Nanobody mutations at the C-terminal surface of a TIGR00725 family protein

An aspartate projects from a loop near the C-terminus of the target, a TIGR00725 family protein from Myxococcota. With the neighboring final helix, this loop offers a binder a mixture of charges, exposed backbone and hydrophobic side chains. Every structure and binding effect described here is computed, and none is measured.

Target sequence: MTEPPLARRPIVGVMGGAECGPEEAALAEDVGRLLARRHAILLSGGRGGVMEAASRGAAAEGGLVLGLLPGRDATESPPNAHLSVALFTGLGDGRNYVNACASHALIAIAGGWGTLSEIALARKLGKPVVLLRGWVLDAPDLIRASTAEDAVEEALLSIA

Starting nanobody: EVQLVESGGGLVRAGGSLRLSCAASLRTNLFIWRPFGWFRQDPGKEREFVAAIKGRDSITSYPDSVKGRFTISKDNARNAVYLQMNNLKPEDTAVYYCAVAVGLGSDGGLIWYWGQGTQVTVSS

Predicted starting complex, target first:
Amino acid sequence: MTEPPLARRPIVGVMGGAECGPEEAALAEDVGRLLARRHAILLSGGRGGVMEAASRGAAAEGGLVLGLLPGRDATESPPNAHLSVALFTGLGDGRNYVNACASHALIAIAGGWGTLSEIALARKLGKPVVLLRGWVLDAPDLIRASTAEDAVEEALLSIA
Amino acid sequence: EVQLVESGGGLVRAGGSLRLSCAASLRTNLFIWRPFGWFRQDPGKEREFVAAIKGRDSITSYPDSVKGRFTISKDNARNAVYLQMNNLKPEDTAVYYCAVAVGLGSDGGLIWYWGQGTQVTVSS
């Protein structure tokens, strides 16, 4: 008997800046496509930049794309156009903690201080985090990847 | 590159206990998160799943044939995986292999890398 496959759909959180350059957007879009092809649920903060690019990639492959927005409604927090489900939390920055709780693993793509704080929250919750570009952190339990393919593979292996 | 080295096998009487060890040559950040397992094989037969441990929370699984008797564990500081085998029976005689997941197949199943194995012999 082989080891069983993932018993439930993995939820992979994608973290990164609400604005990003074209190389970061292309990388995020690849991550989204690959997650959808592997039947993983993509979770993000539902905004622009990395979140939007990853959502676009996953949606293009028919993936389930969830966004947890910081505001109470679409006026306060306009969701990106590629979400399957937009959940308005009204929690502001507190929404990032909910993203980390709900994810089985997370991929951080580039980003600044906001992304760093989300990495820290995820690791405090015991969630595996894959760093794809951006922050270089000397911590033994952070996973490093240089390609979208490796990042998705490592995230899914860390859940399996 | 991955290397797995098993030790702790040997000859034991039925009802006895053994503890197998597996030293893994992985970067610590991969060791912490990757699934590990133990499998066993009689000569001329296919390998049989014995135990798995995965993730930082060390979630374990076992087939009914060993559940309650065998315990898998890991030590992240030593990069080591263990199999505690209690109440051993002659049918537990086999070569035991440590394994680490190195990929996912198209069906979502794990692709394993195997160690060299260690012999366990349980006499009546």
């Amino acid at each position: 008997m082989t080891e069983p496959p993932l018993a439930r759909r993995p939820i992979v959180g994608v973290m990164g800046g609400a604005e990003c350059g074209p190389e970061e957007a292309a990388l995020a879009e690849d991550v989204g496509r690959l997650l959808a092809r592997r039947h993983a649920i993509l979770l993000s903060g539902g905004r622009g930049g990395v979140m939007e690019a990853a959502s676009r990639g996953a949606a293009a492959e028919g993936g389930l794309v969830l966004g947890l927005l910081p505001g109470r409604d679409a006026t306060e927090s306009p969701p990106n156009a590629h979400l399957s489900v937009a959940l308005f939390t009204g929690l502001g920055d507190g929404r990032n903690y909910v993203n980390a709780c709900a994810s089985h693993a997370l991929i951080a793509i580039a980003g600044g201080w906001g992304t760093l704080s989300e990495i820290a929250l995820a690791r405090k919750l015991g969630k595996p985090v894959v760093l794809l570009r951006g922050w270089v952190l000397d911590a033994p339990d952070l996973i490093r990847a240089s390609t979208a393919e490796d990042a998705v593979e490592e995230a899914l292996l860390s859940i399996a | 590159e991955v290397q797995l080295v098993e030790s702790g096998g040997g000859l034991v009487r039925a009802g006895g206990s053994l503890r197998l060890s597996c030293a893994a040559s992985l970067r610590t950040n991969l060791f912490i998160w990757r699934p590990f397992g133990w499998f066993r094989q009689d000569p001329g037969k296919e390998r049989e799943f014995v135990a798995a441990i995965k993730g930082r929370d060390s979630i374990t699984s076992y087939p009914d044939s060993v559940k309650g008797r065998f315990t898998i564990s890991k030590d992240n500081a030593r990069n080591a995986v263990y199999l505690q085998m209690n109440n051993l029976k002659p049918e537990d005689t086999a070569v035991y292999y440590c394994a680490v997941a190195v990929g996912l197949g198209s069906d979502g199943g794990l692709i394993w890398y195997w160690g060299q194995g260690t012999q366990v012999t349980v006499s009546s």

Numbering runs sequentially along each chain and follows no antibody scheme. The aspartate is the target's Asp141. At the start, the nanobody's CDR1 lies against it, CDR2 reaches both it and the terminal Ala160, and CDR3 meets the final helix. All mutations are in the nanobody, and each candidate is built on and compared with the baseline, the best design so far.

Candidate 1. N29G removes a CDR1 side chain. Asn29 rests on the target's Asp141 and hydrogen bonds to the backbones of Pro140 and Leu142. Predicted affinity is higher, and this becomes the baseline. Gly29 keeps only the backbone-to-backbone bond with Pro140, and the nanobody's Arg34 leaves the target's Leu157. Lost contacts do not explain a gain, but a smaller residue may let the two backbones meet more comfortably.

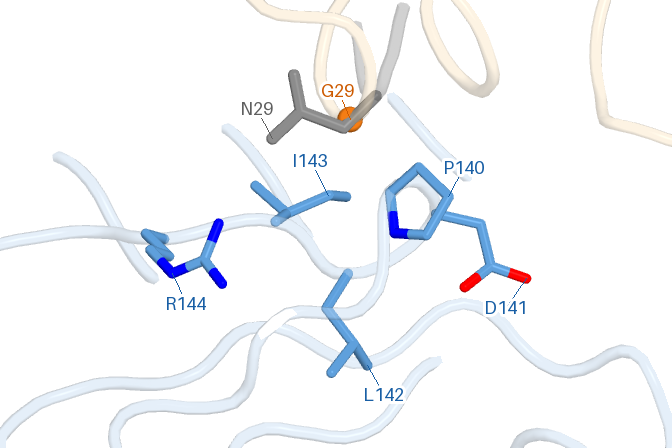
N29G beside the target's Pro140, Asp141 and Leu142, with the old side chain gray, the new one orange and target residues blue. These views use one predicted model apiece and draw its polar contacts as dashes; the text goes by what most predictions agree on, which may be fewer bonds.

Candidate 2. R56K exchanges one positive residue for another in CDR2, where Arg56 has no consistent target contact in this baseline. Predicted binding is essentially unchanged, so arginine stays. Lys56 lies near the target's Arg123, a like charge, and gains no favorable partner.

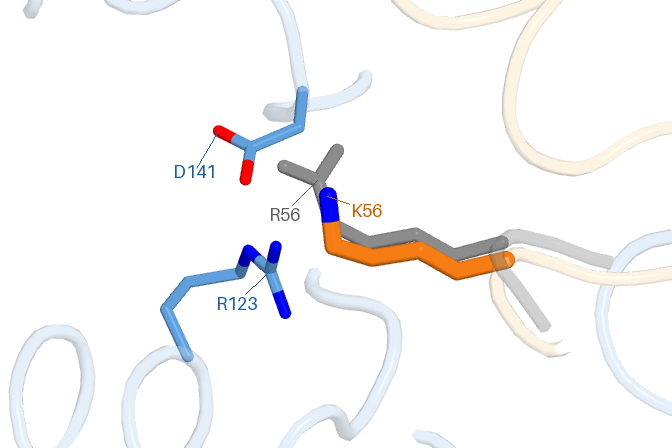
R56K near the target's Arg123 and Asp141.

Candidate 3. G29A/L110I alters Gly29, with its backbone bond to the target's Pro140, and CDR3's Leu110, which grazes the target's Leu157 and Ala160. The pair is computed to be favorable, and both mutations are carried forward. Ala29 keeps the bond and adds contact with Asp141 and Ile143, while Ile110 settles against Ala160 and the nanobody's Lys54 stops packing there. A methyl group may fill a small gap at 29, though either mutation could be responsible.

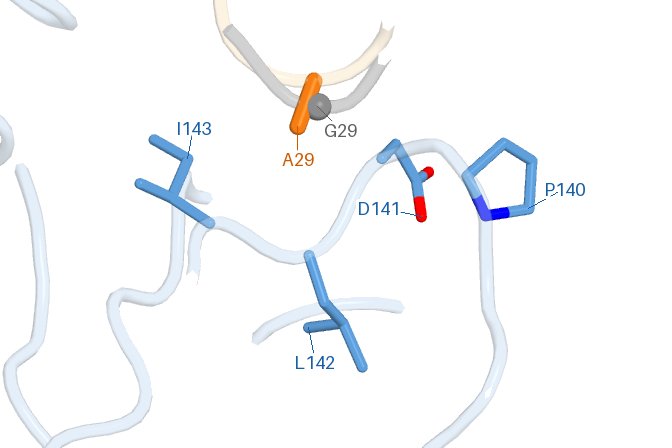
G29A against the target's Pro140, Asp141 and Ile143.

Candidate 4. R34A/G103E/L104Q changes the residues facing the target's final helix. Arg34 forms a salt bridge with Glu154, Gly103 skims Glu153 and Leu157, and Leu104 lies on Leu156 and Leu157 with a backbone hydrogen bond to Glu153. Predicted binding is greatly reduced, and no reliable pose emerges. Plausible causes include the missing salt bridge, a new acid near two glutamates, and a polar side chain over the leucines.

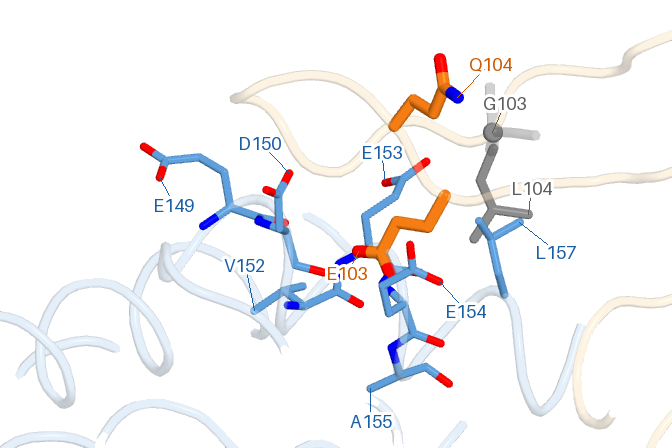
L104Q and G103E, overlaid on the baseline pose, by the target's Glu153, Glu154 and Leu157.

Candidate 5. In L30P/W33Y/L104K, Leu30 only brushes the target's Ile143 and Glu154, and Leu104 covers the helix leucines. Trp33 sits among the target's Arg123, Lys127, Pro128, Ile143 and Ser158 and hydrogen bonds to the Asp141 backbone. The modelled interaction gets much weaker, leaving the pose uncertain. Proline may distort CDR1, tyrosine is smaller than tryptophan, and lysine brings charge to a hydrophobic patch, but these effects cannot be separated here.

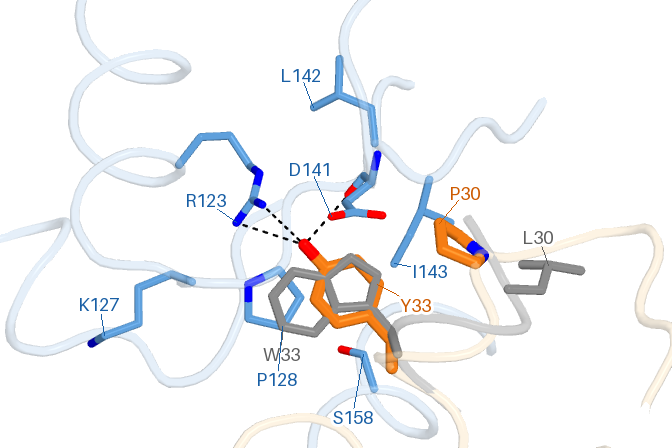
W33Y and L30P with the target's Arg123, Pro128, Asp141 and Ile143.

Candidate 6. A29I enlarges the alanine that touches the target's Asp141 and Ile143 and bonds to the Pro140 backbone. Predicted affinity is far lower. Ile29 reaches Leu142 as well, but the backbone bond disappears and the nanobody's Ile32 comes off Asp141. The branched side chain probably props the loops apart, at a cost that extra hydrophobic contact cannot repay.

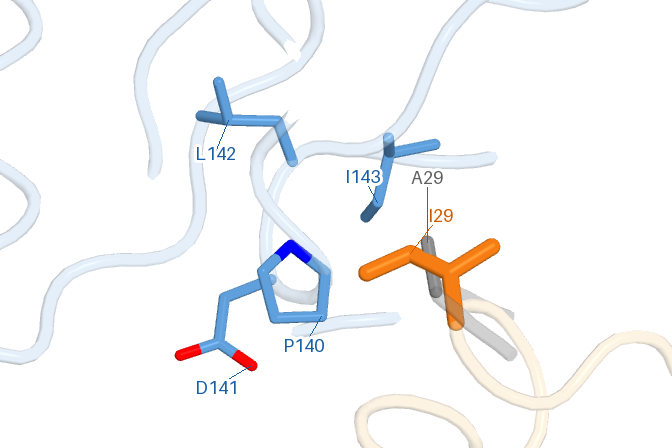
A29I beside the target's Pro140, Asp141, Leu142 and Ile143.

Candidate 7. R27L/L30V/I32V changes three CDR1 residues. Arg27 lightly touches the target's Arg144 and Glu154, Leu30 brushes Ile143 and Glu154, and Ile32 rests on Asp141. The set is computed to be unfavorable. Leu27 and Val30 make no lasting contact and Val32 hardly reaches Asp141, although the nanobody's Arg34 regains Leu157. Several small losses from shortening these side chains may add up.

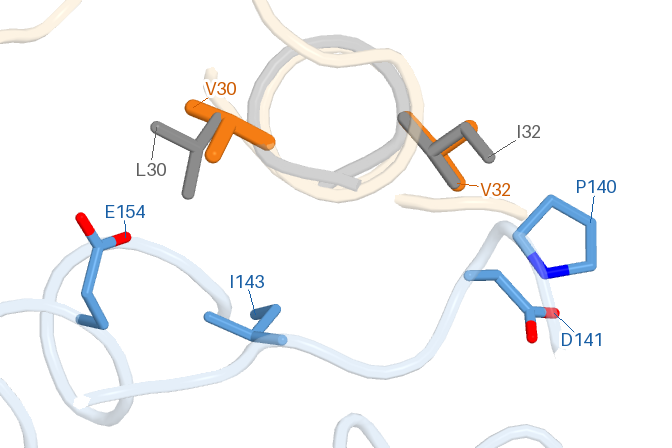
I32V and L30V near the target's Asp141, Ile143 and Glu154.

Candidate 8. W33Y comes alone this time, replacing the tryptophan that lies between the target's loops and final helix and bonds to the Asp141 backbone. Predicted binding is sharply reduced. Tyr33 keeps Pro128, Ile143 and Ser158 and hydrogen bonds to Arg123, but it loses the packing against Arg123 and Lys127 and the bond to Asp141. CDR2 contacts shift too, with Arg56 losing the Asp141 salt bridge it makes in this baseline. The site seems to need the indole's breadth and hydrogen bonding together, which a smaller aromatic ring does not reproduce.

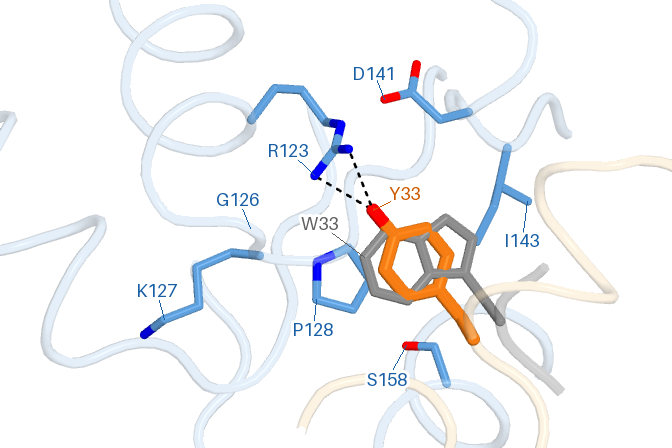
W33Y among the target's Arg123, Lys127, Pro128, Asp141, Ile143 and Ser158.

Candidate 9. W33V/R34N replaces the same tryptophan and the arginine paired with the target's Glu154. Predicted affinity is much lower, and the nanobody cannot be placed with confidence. Valine presumably leaves much of the indole's space empty, and neutral asparagine cannot form a salt bridge.

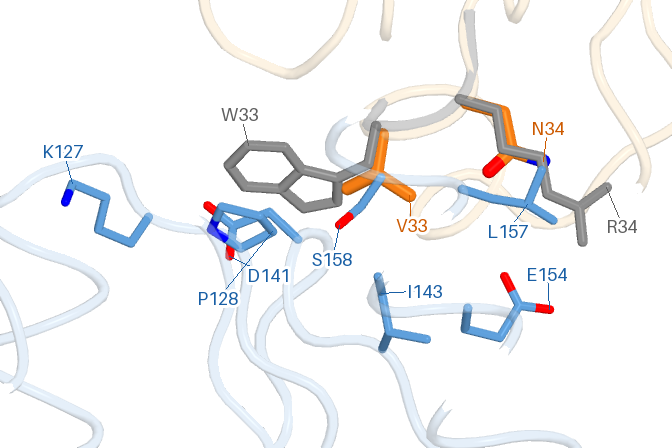
W33V and R34N, overlaid on the baseline pose, near the target's Pro128, Ile143 and Glu154.

Candidate 10. L30D/W33G/R56E changes the lightly engaged Leu30, the enclosed Trp33, and Arg56, which pairs with the target's Asp141 close to Arg123. The combination is computed to be strongly unfavorable and yields no dependable pose. Losing the whole indole could be enough, and the new acids may also be repelled by the target's Glu154 and Asp141.

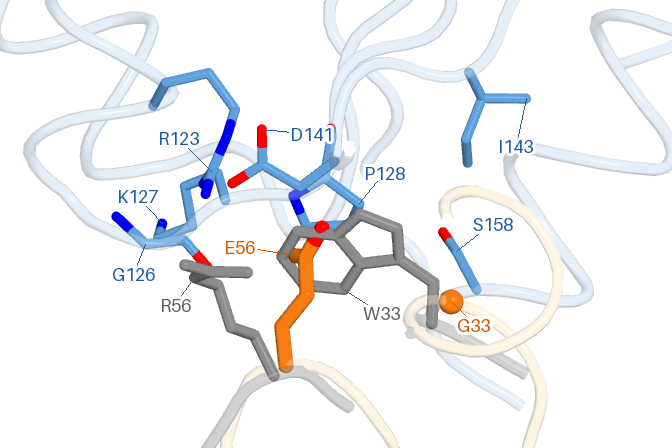
W33G and R56E, overlaid on the baseline pose, with the target's Arg123, Pro128 and Asp141.

Candidate 11. A29L/W33K alters both residues that hydrogen bond to the backbone of the target's Pro140–Asp141 stretch. The modelled interaction gets far weaker, with no trustworthy pose to inspect. Leucine may crowd position 29 as isoleucine seems to, while lysine would bring positive charge toward the target's Arg123 and Lys127.

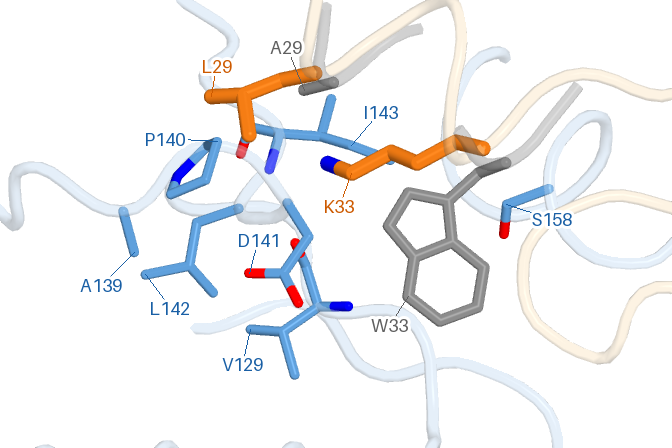
W33K and A29L, overlaid on the baseline pose, by the target's Pro140, Asp141 and Ile143.

Candidate 12. I32R/R34N removes one arginine and introduces another. Ile32 rests on the target's Asp141, and Arg34 pairs with Glu154. Predicted binding is reduced. Arg32 lies against Asp141 without forming a salt bridge, Asn34 only grazes Leu157, and CDR2 loses its polar links to Asp141 and Ala160. The new charge apparently does not compensate for the missing Glu154 pair, though neither mutation is tested alone.

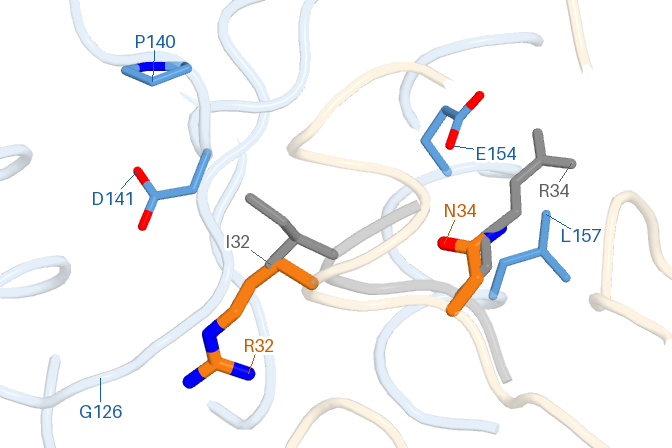
I32R and R34N with the target's Asp141, Glu154 and Leu157.

Candidate 13. L104Y puts an aromatic ring in place of the CDR3 leucine, which covers the target's Leu156 and Leu157 and makes a backbone bond to Glu153. Predicted affinity is much lower. Tyr104 keeps both leucines, reaches Ala160, and trades the Glu153 bond for one to the Leu156 backbone. These contacts do not readily explain so large a drop. One possibility is that the hydroxyl is costly to accommodate on this mostly nonpolar patch.

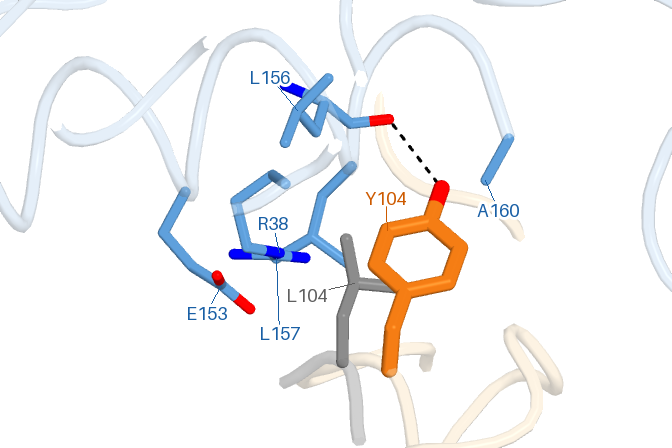
L104Y by the target's Arg38, Glu153, Leu156, Leu157 and Ala160.

Candidate 14. R34K/P35H/L104V changes the partner of the target's Glu154, the proline resting on Ala160, and the leucine over Leu156 and Leu157. Predicted binding is heavily reduced, and the pose is unresolved. Lysine keeps the charge with less reach, histidine may reshape CDR1, and valine may be too short to cover the helix.

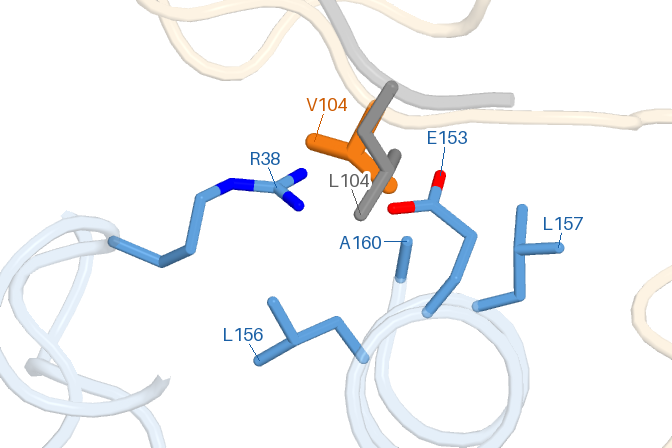
L104V facing the target's Glu153, Leu156 and Leu157.

Candidate 15. I32Q/A101P/V102I involves Ile32, on the target's Asp141, and two CDR3 residues that skim Leu157, with Val102 also near Glu153. The modelled interaction gets much weaker. Gln32 scarcely meets Asp141, Pro101 and Ile102 remain marginal, and the nanobody's Trp33 shifts from the target's Arg123 toward Gly126. Altered loop shapes may be unseating the tryptophan, but no single mutation can be blamed.

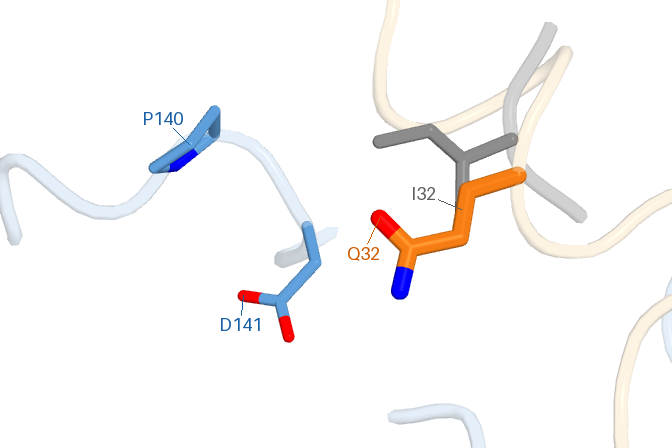
I32Q beside the target's Pro140 and Asp141.

Candidate 16. S58G/L104F/I110L changes CDR2's Ser58, which has no regular target contact, Leu104 on the helix leucines, and Ile110 on the target's Ala160. Predicted binding is improved, and all three mutations enter the baseline. Phe104 gives up the backbone bond to Glu153 but spreads over the target's Arg38, Glu153, Leu156, Leu157 and Ala160. Gly58 makes no steady contact, and Leu110 touches only lightly. A broad ring without tyrosine's hydroxyl is a likely contributor, although it is not isolated. CDR2 again loses its polar links to Asp141 and Ala160, so these appear dispensable.

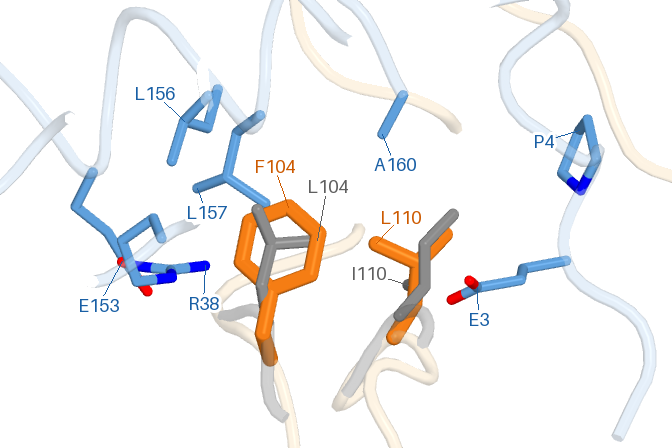
L104F and I110L with the target's Arg38, Glu153, Leu156, Leu157 and Ala160.

Candidate 17. L110A trims the CDR3 leucine that just reaches the target's Leu157 and Ala160. The mutation is computed to be strongly unfavorable, and the baseline stands. Ala110 has no persistent target contact, yet so small a loss hardly accounts for the result. A larger side chain here may support the fold of CDR3 and help position Phe104.

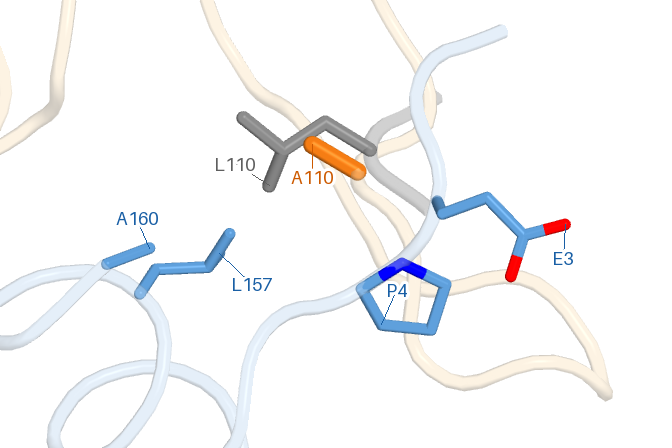
L110A near the target's Leu157 and Ala160.

The best design overall is candidate 16, with far higher predicted affinity than the start and a confidently modelled interface. Its net mutations are N29A/S58G/L104F, since position 110 has returned to leucine.

Final nanobody: EVQLVESGGGLVRAGGSLRLSCAASLRTALFIWRPFGWFRQDPGKEREFVAAIKGRDGITSYPDSVKGRFTISKDNARNAVYLQMNNLKPEDTAVYYCAVAVGFGSDGGLIWYWGQGTQVTVSS

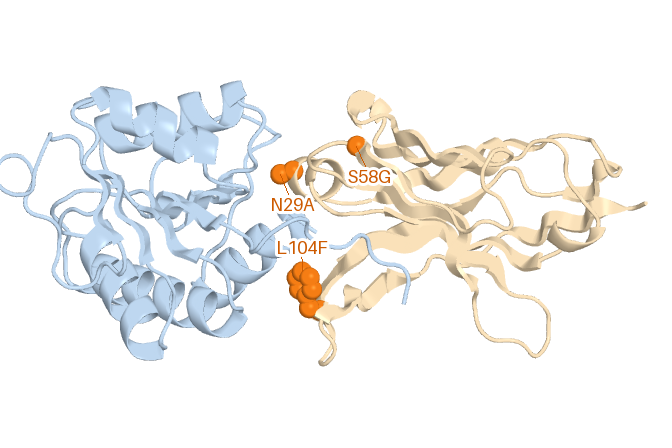
The whole final complex, with the target pale blue, the nanobody pale orange and side chains that differ from the start as orange spheres.

For this target, the predictions favor a binder that holds both the Asp141 loop and the final helix. On the loop side, they favor tryptophan at nanobody position 33, filling the space by the target's Pro128 and Ile143 and bonding to the Asp141 backbone. Position 29 does best small, as alanine or glycine, preserving the backbone bond to Pro140. On the helix side, they favor a nonpolar residue at 104 over the target's Leu156 and Leu157, with phenylalanine in the best design, and leucine or isoleucine at 110. The nanobody's Arg34, paired with the target's Glu154, and Ile32, on Asp141, also look worth keeping, though that evidence comes only from combined mutations. The predictions argue against replacing Trp33, adding bulk at 29, placing tyrosine or other polar side chains at 104, and trimming 110 to alanine.